Mutations in a helical minibinder against a stress-response A/B barrel protein

The binder covered a patch of the stress-response A/B barrel domain-containing protein where a helix rich in charged residues ends and leads into a strand, together with a neighbouring loop. Every structure and every effect on binding described here came from calculation, not from measurement.

Target sequence: MAARGITRVTLFKVPKEGDQKTFLDFYGKMKSKALKDGKPYILSVEAGLPFEDKRAQGYTVSVITKFASKADFDYYDTECAAHAELKEFAKTAHEGVMMVFFENALA

Starting binder sequence: SRYYYDYYRDQFQRAQRMVNFLARDRPELTEEEKRKLRRAQFLLRQFERALASGRASEAELAAAHARVDKTLDAFLHLI

The predicted pose of the binder on its target:
């Protein structure tokens, strides 16, 4: 059977606006910069700054990243050099992160 | 000309932010990660003391920062 796609939703609490812009810059380059065996493998990246809303619970950066398979998600999660560069920046730029990943149950 | 103090004070605040996040979100940490968190907290206090002294050289501040930063690498998988 063909592999099922994975959607990753990531939210960050990033207090400094300059750091929020840097997060968006990293994600804006992620689809082209992230390589697996020398080839782009991320299906899509969408990122934005949430509108002000009390239900946002202080999250200030939101990201949706899509992968063709669990294997590609795992590579992004633990092996991808472009993602590792983002994690190095994020290490001291955020004060909270939430991540969930899933197969689309409605497909 | 002590321009490097402003830079390392900012780096301290950034490291403190990560340590505070880890300290709040601890129920899922392994025993090894808990030990590394305690080490990061200790190193962060030493970095703070070096800054507060006003007498640390740039090399001493760089080393204090690097020790905390390296310890925090153990937690990148949480991002």
């Amino acid at each position: 059977m063909a592999a099922r796609g994975i959607t990753r939703v990531t939210l960050f609490k990033v207090p400094k606006e300059g750091d929020q812009k840097t997060f968006l810059d990293f994600y804006g380059k992620m689809k082209s910069k992230a390589l697996k065996d020398g080839k782009p493998y991320i299906l899509s990246v969408e990122a934005g700054l949430p509108f002000e809303d009390k239900r946002a619970q202080g999250y200030t950066v939101s990201v949706i990243t899509k992968f063709a398979s669990k294997a590609d998600f795992d590579y992004y999660d633990t092996e991808c050099a472009a993602h590792a560069e983002l994690k190095e920046f994020a290490k001291t730029a955020h004060e909270g992160v939430m991540m969930v990943f899933f197969e689309n149950a409605l497909a | 000309s002590r321009y490097y103090y402003d830079y390392y004070r900012d780096q301290f605040q950034r490291a403190q932010r990560m340590v505070n996040f880890l300290a709040r979100d601890r129920p899922e940490l392994t025993e090894e990660e808990k030990r590394k968190l305690r080490r990061a907290q200790f190193l962060l206090r030493q970095f703070e003391r070096a800054l507060a002294s006003g007498r640390a050289s740039e090399a001493e501040l760089a080393a204090a920062h690097a020790r905390v930063d390296k310890t925090l690498d153990a937690f990148l998988h949480l991002i």

The 79-residue binder made contact through its first and third helices and its C-terminus. Helix 1 ran from target K16 and D19 to the stretch from H94 to V97, while helix 3 surrounded target K91 with leucines and aspartates. Each design was made from, and compared with, the best one so far, called the reference. At first this was the starting binder.

1. F21->Y/D73->E left predicted binding essentially unchanged. On helix 1, the tyrosine still lay against target H94, E95 and G96, but no longer against V97. On helix 3, the longer glutamate lost the salt bridge to target K91 while staying near the like charge of E88. The mutations may have been neutral or may have offset each other, and neither was kept.

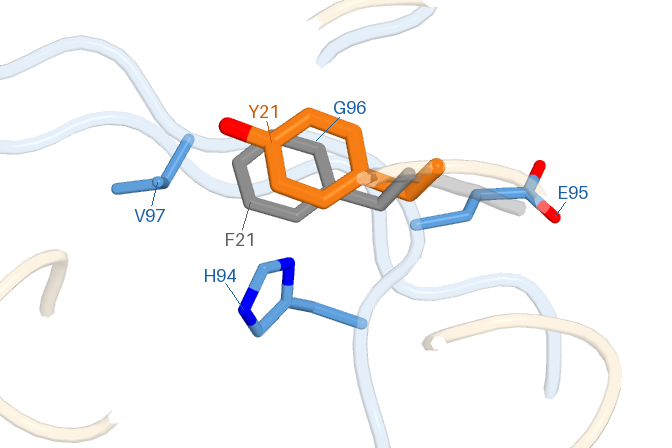
F21->Y beside target H94, E95, G96 and V97, with the old side chain in gray, the new one in orange and the target residues in blue. Only one of the repeated predictions is pictured each time, with dashes for its possible hydrogen bonds; the text goes by what most predictions agree on, which may be fewer bonds.

2. Q11->M/M18->F made no appreciable difference to predicted binding. Binder position 11 had no lasting target contact with either side chain. Further along helix 1, phenylalanine kept the methionine's contact with target K91 and also reached H94, but the broader packing brought no net gain. The reference stayed the same.

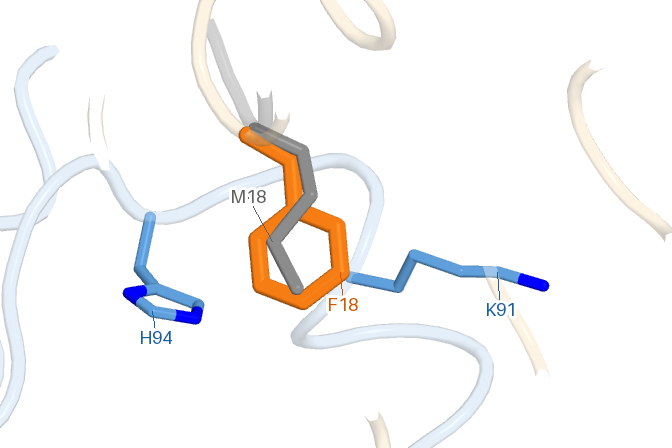
M18->F with target K91 and H94.

3. R14->K/A59->S reduced predicted binding, and the complex could not be modelled reliably. Binder R14 had formed a salt bridge with target D19 and a hydrogen bond to the backbone of T92, whereas A59 on helix 3 had no steady partner. Lysine keeps the charge but may be unable to span both target residues as the branched guanidinium group did.

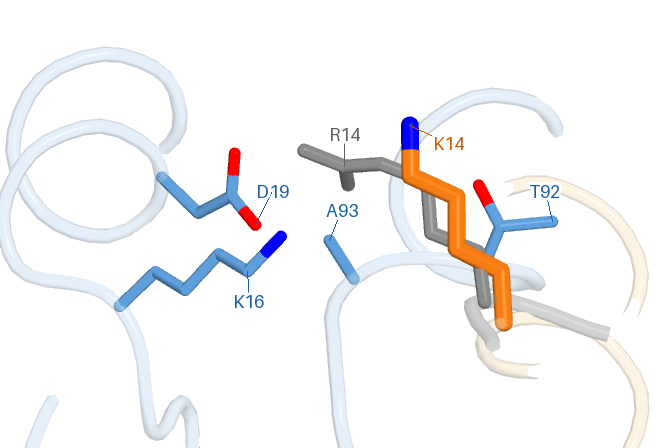
R14->K with target K16, D19, T92 and A93.

4. F21->Y/D69->R improved predicted binding and became the reference. On helix 3, arginine exchanged the aspartate's salt bridge to target K91 for one to E88. It also hydrogen-bonded to target T92 and the E88 backbone, and lay against K91 despite their like charges. Binder Y21 touched only target E95 and G96, while binder M18 picked up H94. The new polar network was a plausible benefit, but the two mutations were not separated.

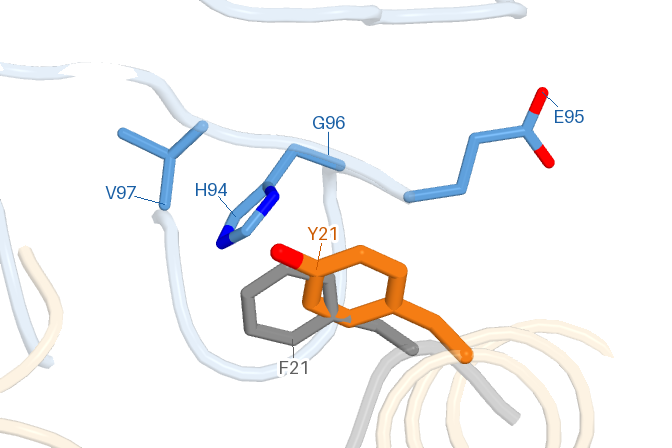
F21->Y with target H94, E95, G96 and V97.

5. Y21->Q/L72->Y was strongly disfavored by the calculation, which found no dependable binding mode. Glutamine removed the ring that had rested on target E95 and G96. Tyrosine added bulk where binder L72 had fitted against target K91. Lost packing, crowding or both could have been responsible.

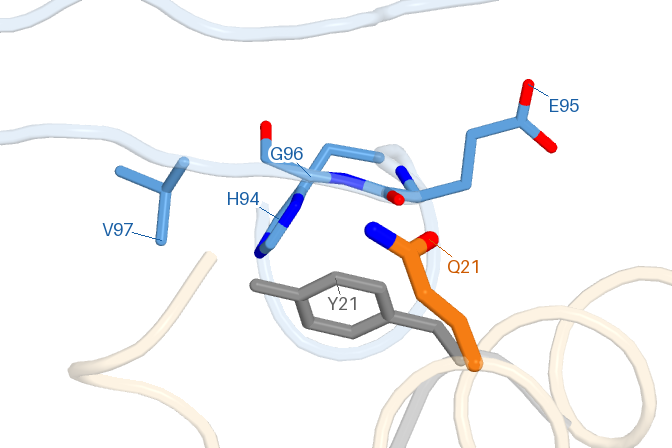
Y21->Q, laid onto the earlier design's pose, with target H94, E95, G96 and V97.

6. L72->S/L78->D gave a poorer predicted binder. Serine still touched target K91 and added a hydrogen bond to it, while binder position 78 only grazed the target before and after. Binder R17 gained contacts from target T92 to H94, but M18 lost target H94 and L76 lost target K87. The new contacts apparently did not make up for replacing two helix-friendly, nonpolar leucines with short polar residues.

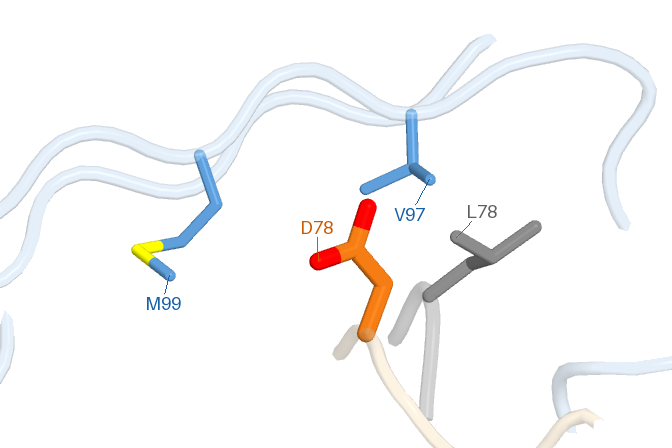
L78->D with target V97 and M99.

7. With Y21->F/T30->D, predicted binding was reduced. Phenylalanine kept target E95 and G96 and regained V97, and binder loop position 30 had no steady contact in either form. Binder I79 gained target H94, while M18 came away from target K91. The result was consistent with a preference for tyrosine, but the contacts gave no clear reason and the loop mutation may have contributed.

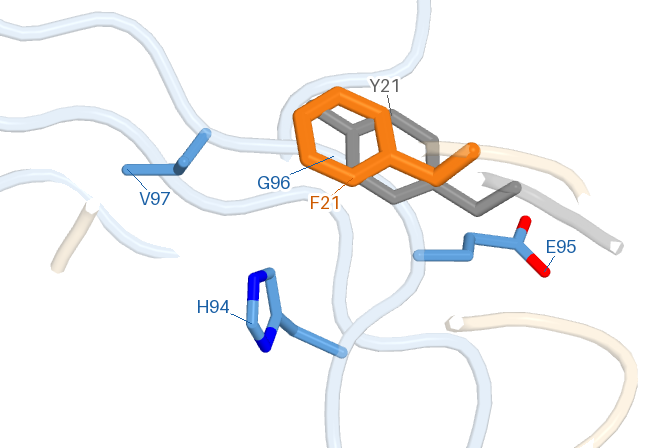
Y21->F with target H94, E95, G96 and V97.

8. R17->N/R69->P was expected to hurt binding severely, and the binder's placement became uncertain. Binder R17 had rested against target P15, which the shorter asparagine might not reach. Proline could not reproduce the side-chain bonds from R69 to target E88 and T92. Lacking a backbone amide hydrogen, it probably also disturbed helix 3.

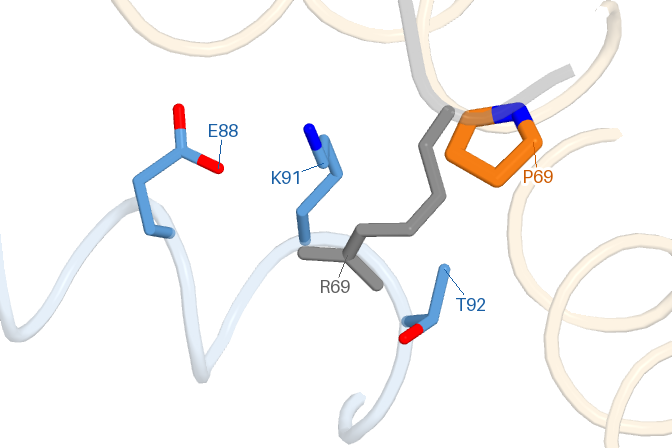
R69->P with target E88, K91 and T92.

9. D73->Q/L76->F sharply reduced predicted binding and yielded no trustworthy complex. Both mutations lay on the face of helix 3 that held target K91. Glutamine removed the charge behind a salt bridge to that lysine, and a rigid phenyl ring may have fitted poorly where leucine had nestled against target K87 and K91.

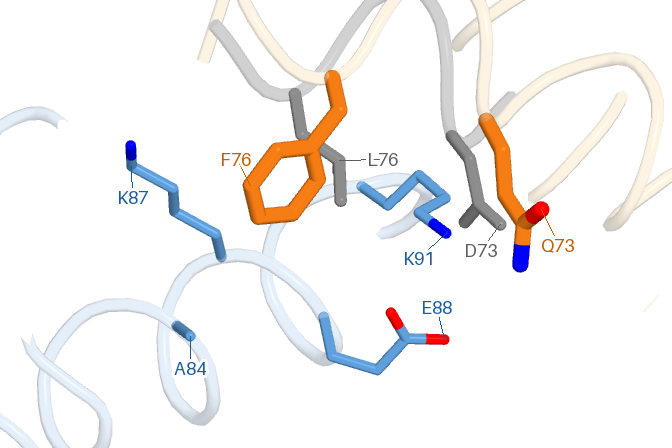
L76->F and D73->Q with target A84, K87, E88 and K91.

10. Y21->A/L72->A produced a far poorer predicted binder with no well-defined position on the target. Methyl groups could cover little of the surface that Y21 had met at target E95 and G96, or L72 at target K91. Design 5 had altered the same pair. Here crowding was unlikely, suggesting that at least one position supplied important packing.

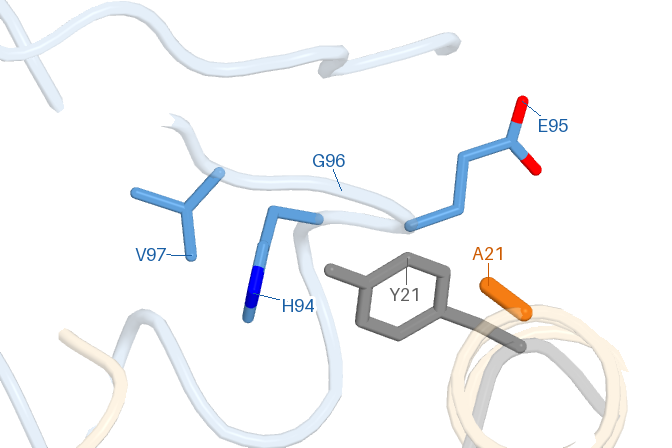
Y21->A with target H94, E95, G96 and V97.

11. E28->D/R69->D was favored by the calculation and became the reference. The restored aspartate gave up arginine's bonds to target E88 and T92 and recovered the salt bridge with K91, despite the nearby negative charge of E88. Binder M18 lost its contact with target K91. Loop position 28 made no steady target contact, though an indirect effect could not be excluded. Arginine's wider network was thus dispensable, and the gain over the start now rested on Y21 and D28.

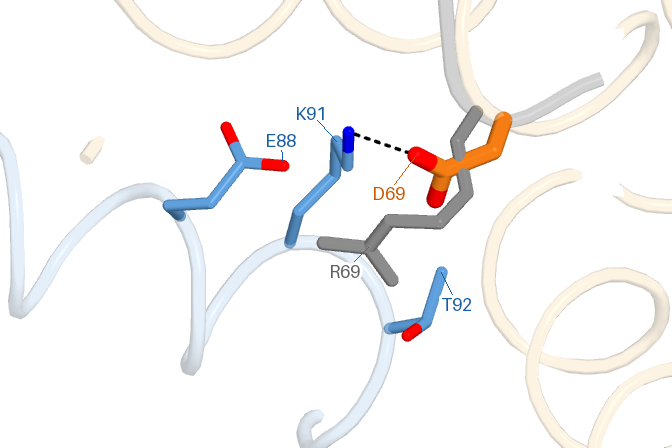
R69->D with target E88, K91 and T92.

12. D69->E/I79->L reduced predicted binding. Glutamate kept the salt bridge to target K91 but lost the backbone hydrogen bond to it. At the binder's C-terminus, leucine left target F12 and touched H94 and V97 instead. Both substitutions conserved chemistry, so side-chain length or branching probably mattered at one or both sites.

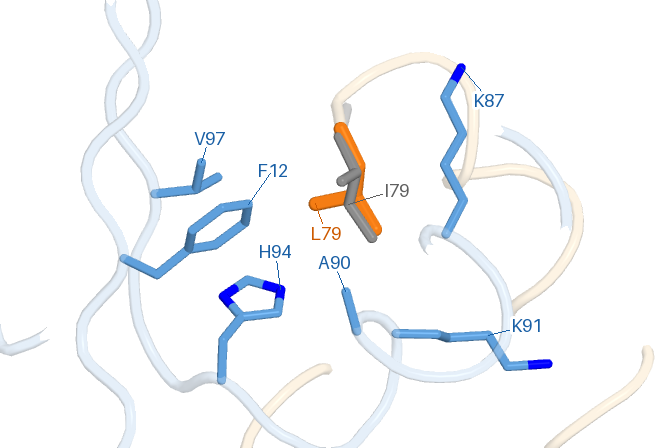
I79->L with target F12, K87, A90, K91, H94 and V97.

13. After R17->V/R24->P, predicted binding was greatly reduced and no reliable arrangement emerged. Binder R17 had touched target P15 and sat near K16, while R24 had no steady partner. A beta-branched valine and a proline both suit helices poorly, so damage to helix 1 seemed a likelier cause than lost contact.

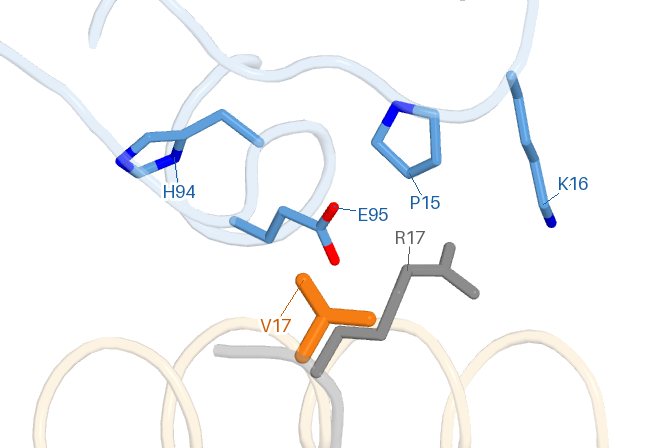
R17->V with target P15, K16, H94 and E95.

14. R14->L/Y21->V was heavily disfavored by the calculation, leaving the bound structure unresolved. Leucine could not replace the salt bridge from R14 to target D19, and valine offered much less surface than the ring that had covered target H94, E95 and G96. Helix 1 may have lost its hold at both sites.

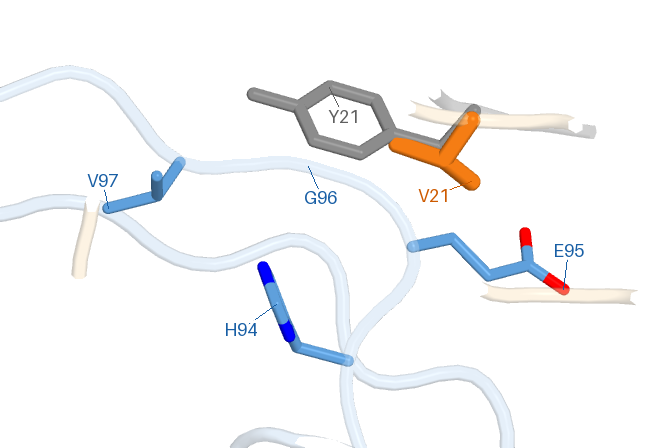
Y21->V with target H94, E95, G96 and V97.

15. R14->Y/L76->Q was a much poorer predicted binder and could not be placed with confidence. Tyrosine removed the positive charge facing target D19. Glutamine put a polar amide where leucine had lain against target K87 and K91, presumably along their nonpolar stems. The share due to each mutation was unknown.

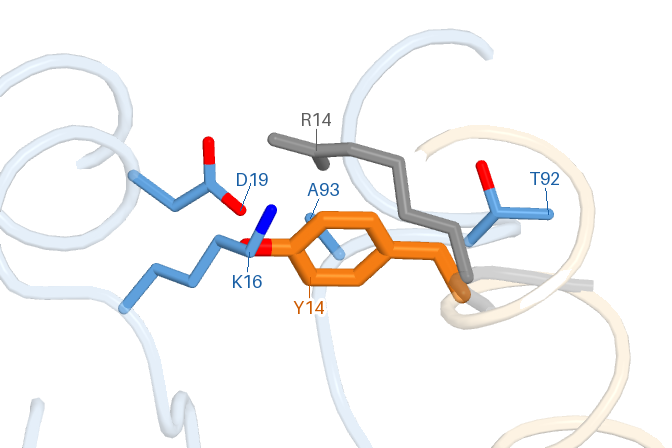
R14->Y, laid onto the earlier design's pose, with target K16, D19, T92 and A93.

16. R14->E/R17->S was expected to hurt binding. Both arginines had been near the like charge of target K16, and glutamate now formed a salt bridge with that lysine. However, it also faced the negative charge of target D19. Serine lost target P15 and only brushed E95, and binder Y21 slipped off H94. Pairing with K16 apparently did not repay these losses.

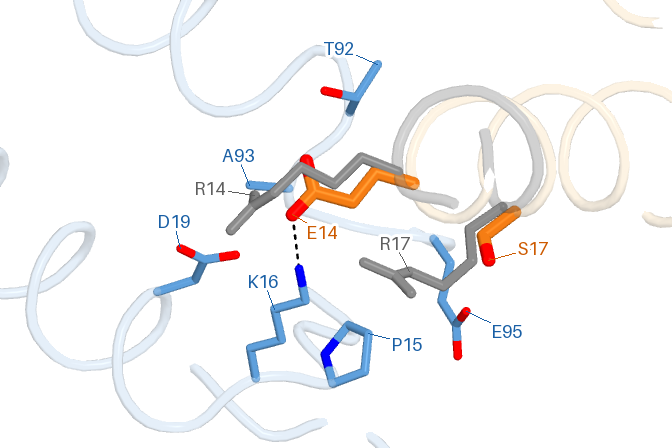
R14->E and R17->S with target P15, K16, D19, T92, A93 and E95.

17. A15->M/I79->V improved predicted binding and became the reference. On helix 1, methionine packed against target T92, which alanine had scarcely reached. Binder R14 regained its hydrogen bond to the T92 backbone, while R17 left target P15. Valine, beta-branched like isoleucine, kept the contacts with target F12, K87 and A90 and the backbone hydrogen bond to R8. A closer fit around T92 was the likelier explanation, although neither mutation was tried alone.

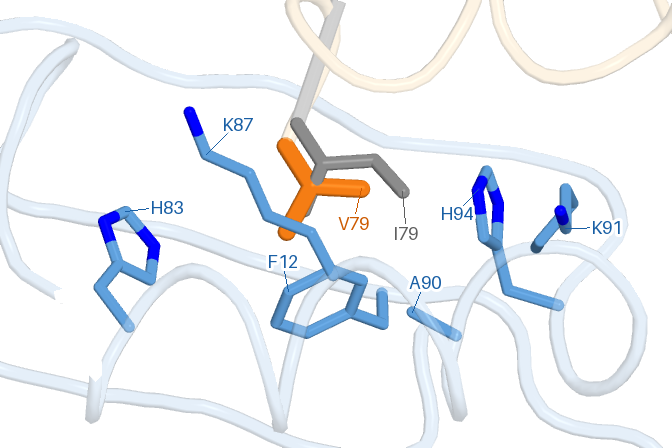
I79->V with target F12, H83, K87, A90, K91 and H94.

Design 17 was the best overall, a far better predicted binder than the start, with a confidently modelled interface. It carried A15->M/F21->Y/E28->D/I79->V, position 69 having returned to aspartate.

Final binder sequence: SRYYYDYYRDQFQRMQRMVNYLARDRPDLTEEEKRKLRRAQFLLRQFERALASGRASEAELAAAHARVDKTLDAFLHLV

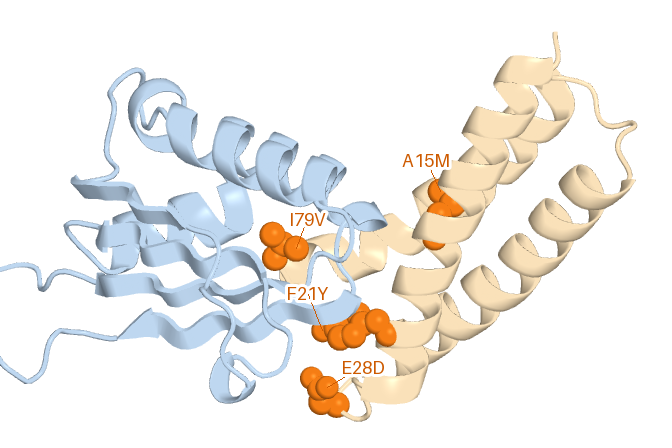
The final complex, with the target in pale blue, the binder in pale orange and the side chains that differ from the start as orange spheres.

Because mutations came in pairs, preferences at single positions remained inferences. On helix 3, the predictions favored enclosing target K91 with short acids at binder positions 69 and 73 to meet its charge, and leucines at 72 and 76 to pack along it. At position 79 they favored a beta-branched nonpolar residue reaching target F12. On helix 1, they favored arginine at 14 to link target D19 and T92, methionine at 15 against T92, and an aromatic ring at 21, probably best as tyrosine, over target H94 to G96. Binder M18 added packing on target H94, and D10, which was never varied, paired with target K16.

The calculation disfavored designs that replaced R14 or R17, removed the ring at 21, exchanged the interface leucines for small, polar or aromatic residues, or put proline in a helix. Added contacts alone were no guarantee of better predicted binding.